The target is a DUF424 family protein from Thermoprotei. Its site here was an edge strand near the C-terminus, together with the adjoining sheet face and nearby helices, and the binder was an 81-residue minibinder. The structures and affinity changes below are a prediction model's best guesses, and none was measured.

Target sequence: MHQPYLKNKYNRCGISPGLRLGYCYVKVHERGKEVLVAICDEELLGKTITVGDIVIEVKPEFYRGERVEVSRIHEYIERGTVINLIGNNVVKEAAKRNKILMDAAVEFNGILHVQIVK

Starting binder: EPRTERVIAFTARLRREDGVWQLHLTATRTPDVPESEVARVMRRARRRFVLSLELQRGRPLRVVEYAAFGPTELRLVLEDR

Predicted structure:
Amino acid sequence: MHQPYLKNKYNRCGISPGLRLGYCYVKVHERGKEVLVAICDEELLGKTITVGDIVIEVKPEFYRGERVEVSRIHEYIERGTVINLIGNNVVKEAAKRNKILMDAAVEFNGILHVQIVK
Amino acid sequence: EPRTERVIAFTARLRREDGVWQLHLTATRTPDVPESEVARVMRRARRRFVLSLELQRGRPLRVVEYAAFGPTELRLVLEDR
């Protein structure tokens, strides 16, 4: 097992001792009765995640809406008929209210992705 | 609180294979959601996931094959239109 990120665990970048509140992008797509809510960690926007034949594009056209604190995503989740979550911060935050999201999430290169359908 | 909010979550795996897309959906539910309700949501989910993929890709898709494997598992084969 190769773990290059262990060299970066130490505080060589001046990491703040307090909590670092992350931001995310939330885009609401309304199509008839469907309310599709796309939520991604801020740092993922525009990136492509590839694992073998699986490719996930974090396209701005789908995810870039309002910039929101991760702690504020629950009201958007409540309003959606489909919620697409990508990113460790947004998935873990959503899972605070529903732990099964961690069971359902799939990890791609260390990045969690899960969807809720109502 | 003693009860969990009723939620149906989906694992969605999308693979590109020989010019088609395979979408494999697996549902995970809270204990208070019966399997019959999961099956009903799965039927809605088919249409909703295709729409979600079309929005993400900016291109329409056609469902070529559909197979259910029990009440909690669905596989779709999709082609670009």

At the start, Ile8 and Phe10 in the binder's first strand made backbone hydrogen bonds with target Val117 and Gln115. The binder's helix lay across target Arg31, Glu34, Leu36 and Phe62. Each candidate was made by editing the running best and was compared with it.

Phe10Ile, in the first strand, decreased predicted affinity. Besides pairing with target Gln115, Phe10 had rested its ring on target Val117, whereas the edited binder had no reliable pose. A smaller, branched side chain may have been a poor substitute for that flat surface.

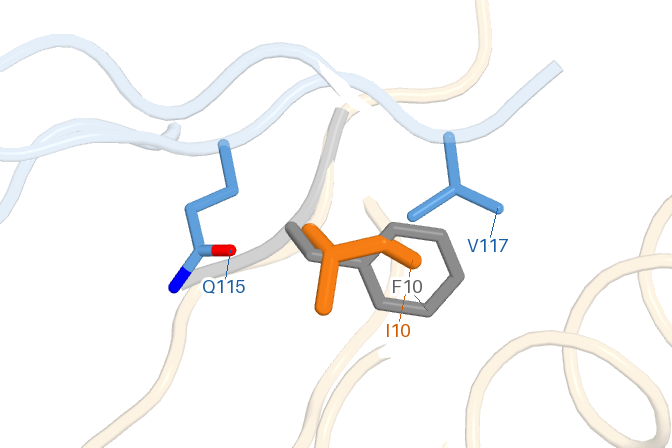
Phe10Ile beside target Gln115 and Val117, with the old side chain in gray, the new one in orange and target residues in blue. Here and below, any dashes link polar atoms that lie close in one sampled model; the discussion ignores those that don't recur across predictions.

Thr4His left predicted affinity essentially unchanged. Neither side chain made a lasting target contact from this spot in the N-terminal loop, and the edit was not kept.

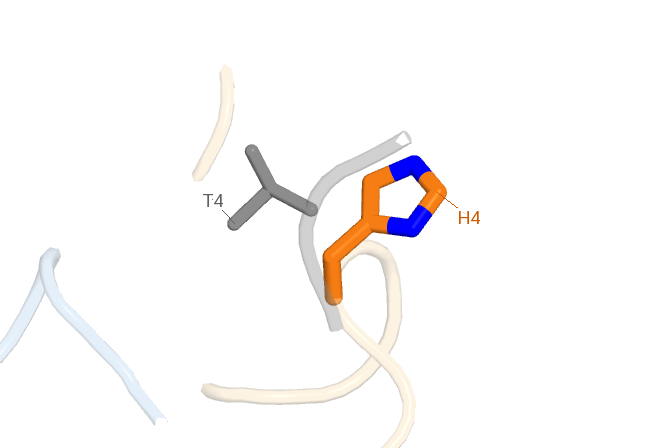
Thr4His, with the old binder laid onto the new pose and no target residue close enough to draw.

Glu5Arg, in the same loop, was expected to reduce affinity. Glu5 had only grazed target Asn98, yet the charge reversal left the binder without a dependable pose. So faint a contact does not explain the loss.

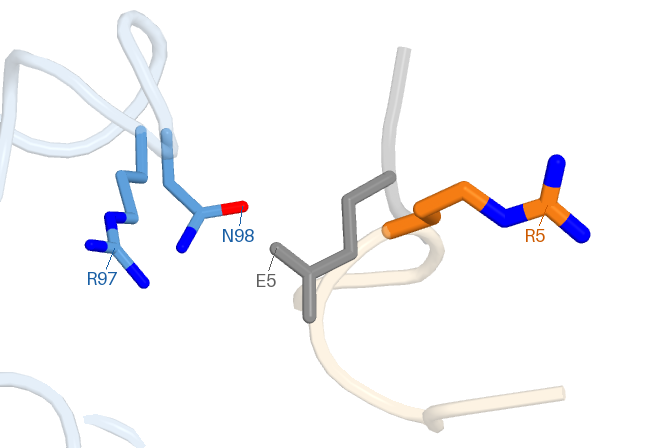
Glu5Arg near target Arg97 and Asn98.

With Arg16Gln, further along the first strand, predicted affinity held steady. A light touch on target Asp53 became a backbone-to-backbone hydrogen bond, but this brought no evident benefit, and the starting design remained the running best.

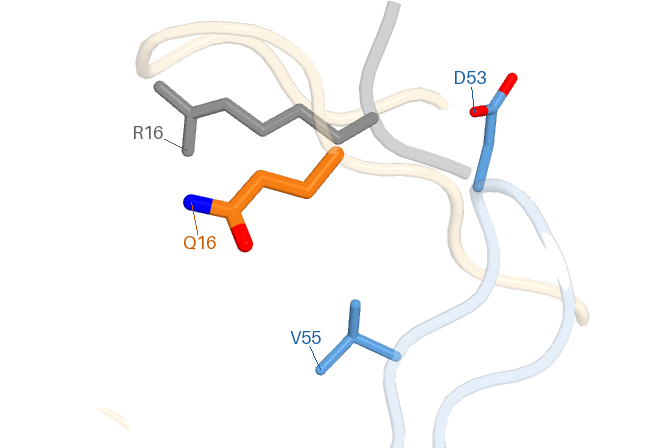
Arg16Gln near target Asp53 and Val55.

Gln56Ala, in the helix, lowered predicted affinity. Gln56 had packed against target Phe62 and shared a hydrogen bond with target Lys59 involving the backbone. With alanine the pose became uncertain, perhaps because a methyl group offered the aromatic ring too little surface.

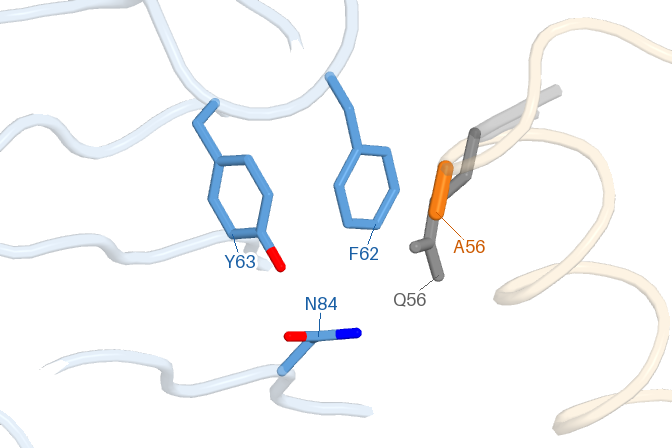
Gln56Ala near target Phe62, Tyr63 and Asn84.

Leu51Ile increased predicted affinity and became the running best. Both isomers packed from the helix against target Arg31 and Leu36, so the contacts gave no clear reason for the gain.

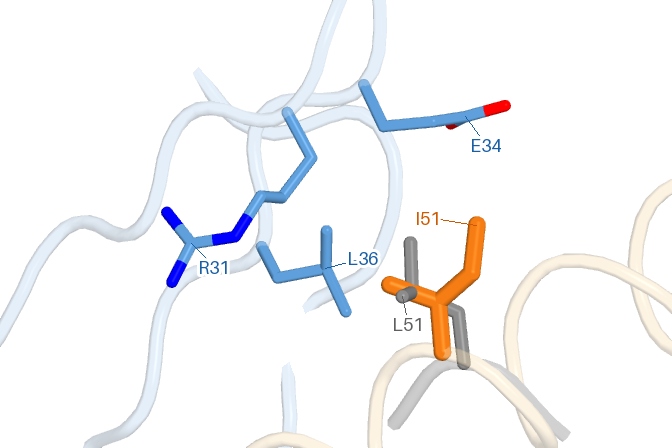
Leu51Ile near target Arg31, Glu34 and Leu36.

Ala12Ser/Arg48Ala/Ser52Leu was expected to enhance affinity, and all three edits were carried forward. In the strand, Ser12 added a hydroxyl that hydrogen-bonded to target Gln115. In the helix, Leu52 packed on target Leu36 and Phe62, a hydrophobic patch that serine had hardly reached. Ala48 gave up the arginine's salt bridge to target Glu34 and its hydrogen bonds to the target backbone, but binder Arg44 took over the salt bridge. No single edit could be credited.

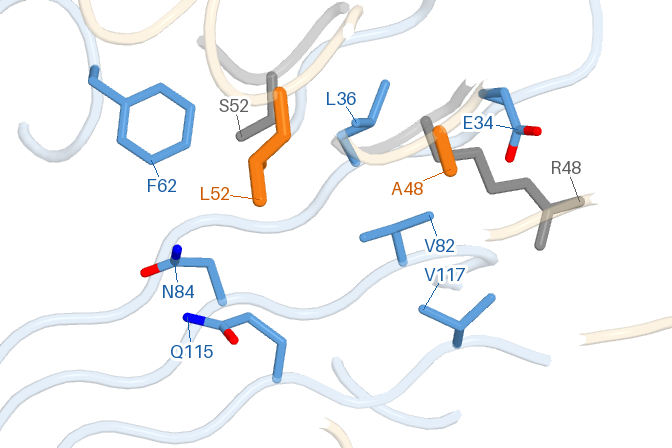
Arg48Ala and Ser52Leu among target Glu34, Leu36, Phe62 and Val82.

Predicted affinity fell sharply with Ala9Leu/Ala48Lys/Phe49His. Leu9 pressed from the strand into target Ile100, Leu101, Ala104 and Ile116. Lys48 formed a salt bridge with target Glu34 while binder Arg44 lost its own, and His49 packed on target Val117 where phenylalanine had packed on Gln115. Binder Ile8 also lost its backbone bond to Val117, and binder Val41 its packing there. The new contacts may have come at the expense of strand pairing.

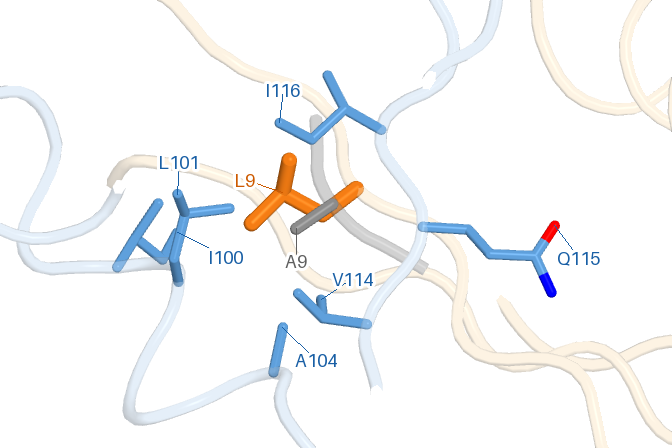
Ala9Leu among target Ile100, Leu101, Ala104 and Ile116.

Leu55Lys, in the helix, raised predicted affinity and was kept. Leucine had packed on target His29, Arg31, Leu36 and Phe62, while lysine retained only Phe62. Binder Ile51 and Leu52 also came off Leu36, although binder Phe10 gained packing on target Gln115. The binder may have settled a little differently, but this mostly thinner set of contacts does not account for the result.

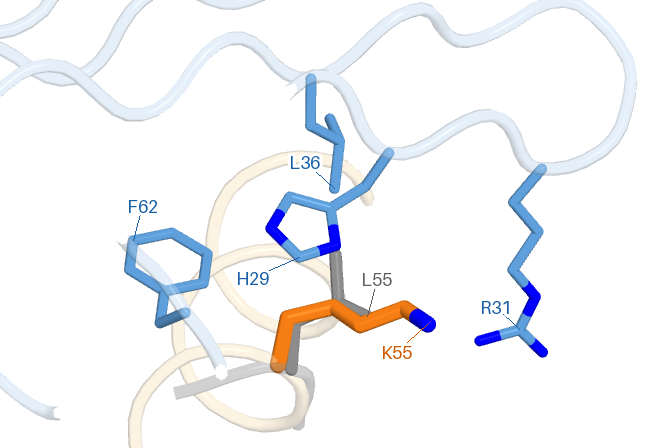
Leu55Lys near target His29, Arg31, Leu36 and Phe62.

Reverting with Ile51Leu made no real difference to predicted affinity. Leucine packed on target Arg31, Glu34 and Leu36, where isoleucine had by now been only brushing Arg31 and Leu36. Isoleucine stayed, though its earlier advantage apparently depended on its neighbors.

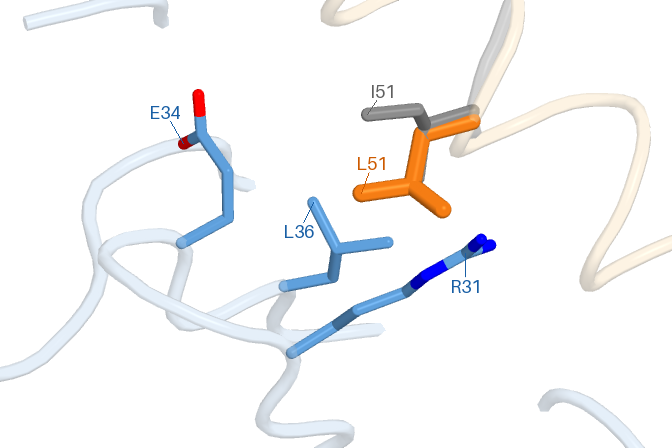
Ile51Leu near target Arg31, Glu34 and Leu36.

Ile8Val/Ile51Leu/Leu52Ser/Gln56Arg was expected to reduce affinity greatly, and no trustworthy pose emerged. Ile8 had been part of the strand pairing, Leu52 had packed on target Phe62 and Asn84, and Gln56 had packed on Phe62 while hydrogen-bonding to target Tyr63. Since Ile51Leu alone had been neutral, the other edits were likelier causes, possibly by disturbing the packing around Phe62.

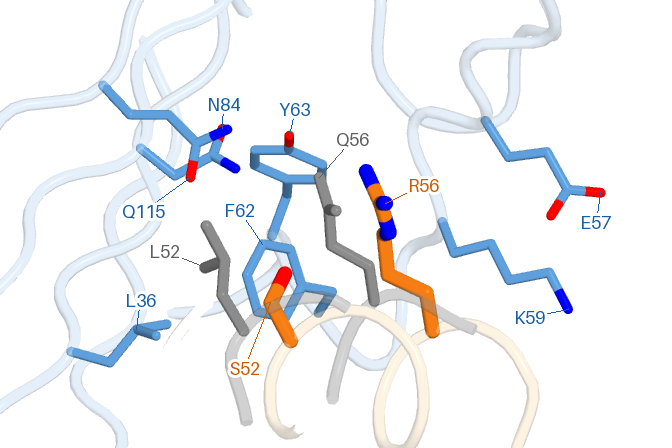
Gln56Arg and Leu52Ser near target Leu36, Phe62, Tyr63 and Asn84.

Gln56Trp caused a large decrease in predicted affinity. Tryptophan left target Phe62 for target Ile56, Phe108 and His113, kept a hydrogen bond to Tyr63 and made a backbone bond with Glu57. Meanwhile, the binder's strand gained some packing, but Phe10 and Ser12 lost their packing and hydrogen bond, respectively, with target Gln115. The bulky ring seemed to be accommodated only by shifting the binder.

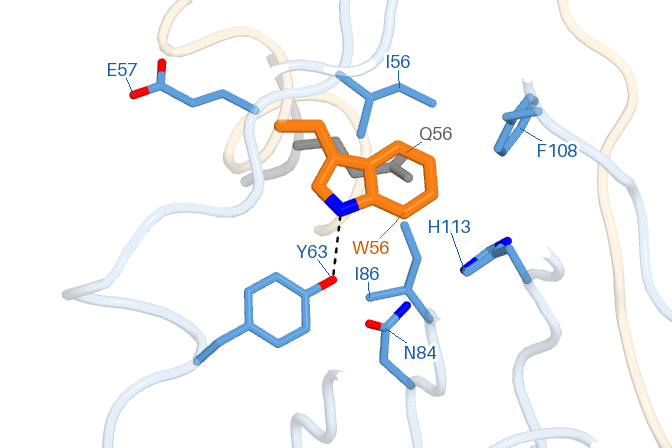
Gln56Trp near target Ile56, Tyr63, Phe108 and His113, with the old binder laid onto the new pose.

Ala9Ile sent predicted affinity steeply down. Like leucine before it, isoleucine packed into target Ile100, Leu101, Ala104 and Ile116, which alanine had only skimmed. However, binder Val7 came away from target Asn98 and Ile100, and binder Phe10 lost its packing on Gln115. Both larger residues fit the idea that this hydrophobic recess was too shallow for them, so that filling it displaced the strand.

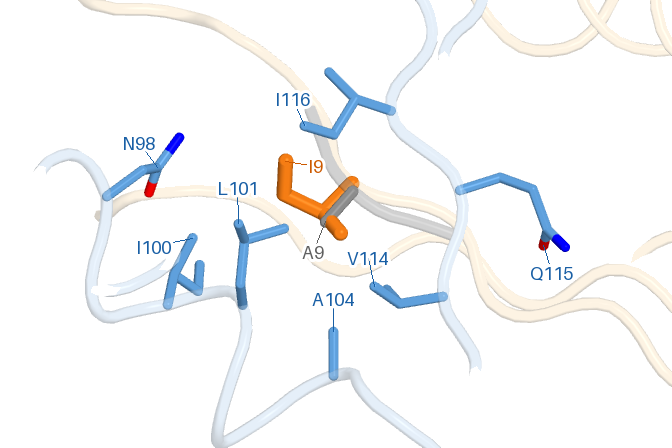
Ala9Ile among target Ile100, Leu101, Ala104 and Ile116.

For Glu5Asn/Ser12Tyr/Gln56Leu, predicted affinity was far lower. The pose was too uncertain to read new contacts. Glu5 had contributed little directly, but tyrosine put a large ring where Ser12 had bonded to target Gln115, and leucine could not reproduce the bond from Gln56 to target Tyr63. Their individual effects could not be separated.

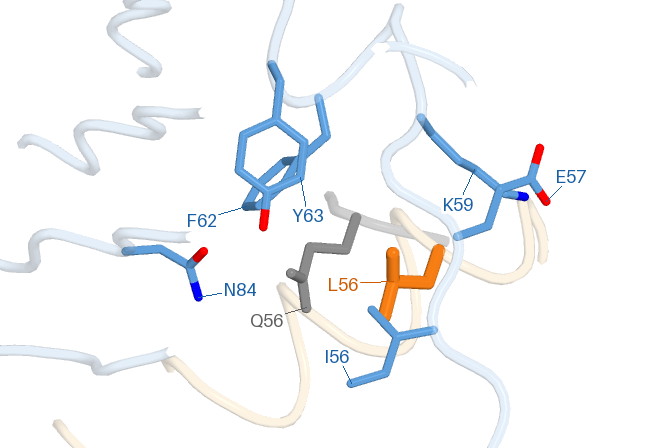
Gln56Leu near target Lys59, Phe62 and Tyr63.

Glu1Gln/Glu5Asp/Arg15Glu/Arg40Met also reduced predicted affinity substantially, leaving no credible pose. Glu1 had no stable target contact, and Glu5 and the helix residue Arg40 had only marginal ones. Arg15, in the strand, had packed on target Asp53 and Ile54 and formed a salt bridge with Asp53. Turning that attraction into repulsion is a plausible cause, though it was never tested alone.

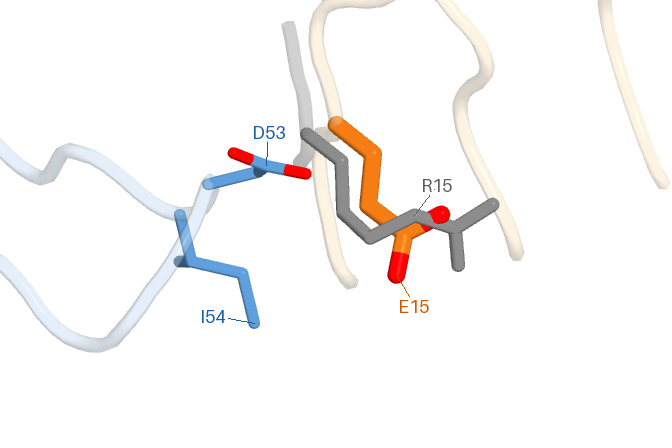
Arg15Glu near target Asp53 and Ile54.

A marked drop in predicted affinity followed Ala48Leu/Phe49Tyr/Gln56Asp, all in the helix. Ala48 had sat lightly against target Val82, Phe49 had packed on target Gln115 and Val117, and Gln56 had reached target Phe62 and Tyr63. Added bulk, an extra hydroxyl or aspartate's shorter reach could each have mattered, but no well-defined pose was available to tell them apart.

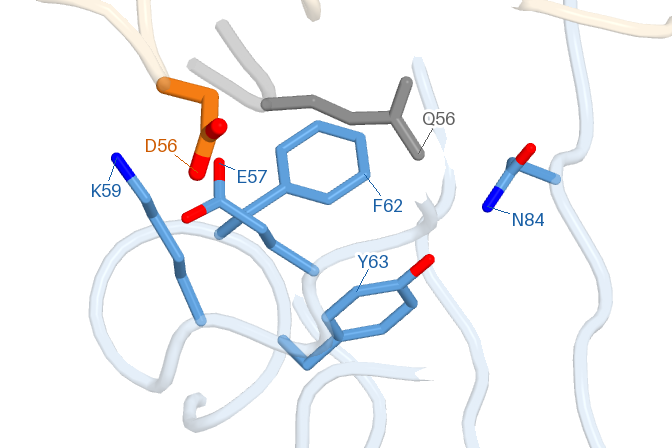
Gln56Asp near target Lys59, Phe62 and Tyr63, with the variant laid onto the earlier design's pose.

Thr11Gly/Ile51Leu/Lys55Phe/Gln56Glu was expected to enhance affinity greatly and became the running best. Phe55 spread over target His29, Arg31, Leu36 and Phe62, a broad patch suited to an aromatic ring, while Leu51 packed on Arg31 and Glu34. Glu56, about the size of glutamine, stayed on Phe62 but lost the bond to target Tyr63. In the strand, Gly11 gave up threonine's hydrogen bond to the backbone of target Ala104 and its packing on Val106. Binder Arg44 gained a bond to the backbone of target Thr81 and packing on Val117, while binder Phe10, Arg15 and Phe49 each shed some packing, and binder Glu5 came close to the like-charged target Glu78. The gain belongs to the edits as a set.

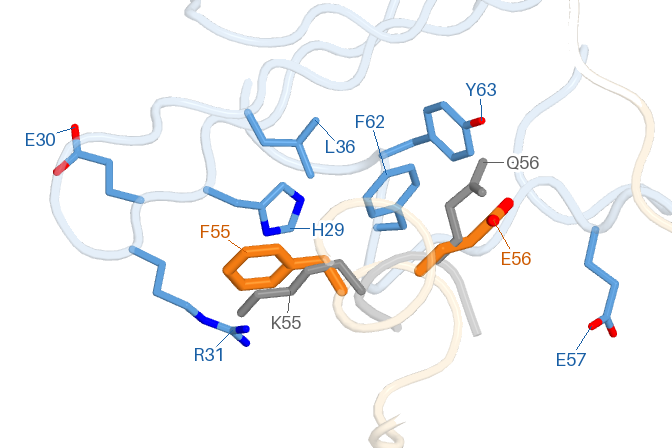
Lys55Phe and Gln56Glu near target His29, Arg31, Leu36, Phe62 and Tyr63.

That candidate was the best overall, with a confidently modelled interface and much higher predicted affinity than the start. Its net edits were Thr11Gly/Ala12Ser/Arg48Ala/Ser52Leu/Leu55Phe/Gln56Glu.

Final binder: EPRTERVIAFGSRLRREDGVWQLHLTATRTPDVPESEVARVMRRARRAFVLLLEFERGRPLRVVEYAAFGPTELRLVLEDR

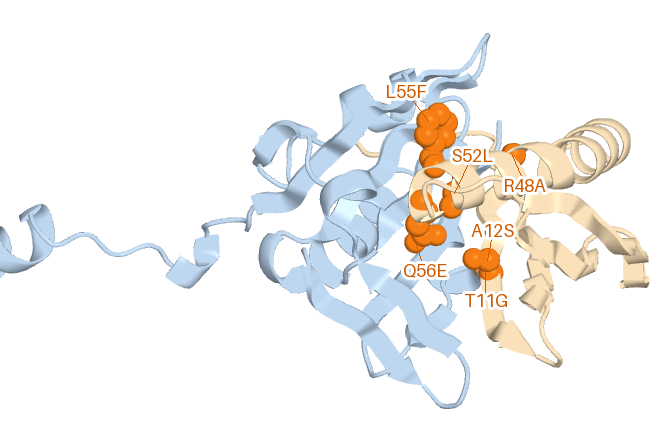
The whole final complex, with the target in pale blue, the binder in pale orange and side chains that differ from the start as orange spheres.

For this target, the predictions favored a binder strand paired with target Gln115 and Val117 through positions 8 and 10, with phenylalanine at 10 and small alanine at 9. The best design also had a small hydrogen-bonding residue at 12 for Gln115, and arginines at 15 and 44 for target Asp53 and Glu34. Its helix carried alanine at 48, phenylalanine at 49, and Leu51, Leu52 and Phe55 over the target surface around Arg31, Leu36 and Phe62, although isoleucine at 51 and lysine at 55 also served. Position 56 did best with glutamine or glutamate against Phe62. Several of these choices were tested only in combination or never varied.

The predictions argued against larger branched residues at 9, isoleucine at 10, arginine at 5, alanine or tryptophan at 56 and, less certainly, an acid at 15. They also disfavored extra local packing when it cost the strand its contacts with target Gln115 and Val117.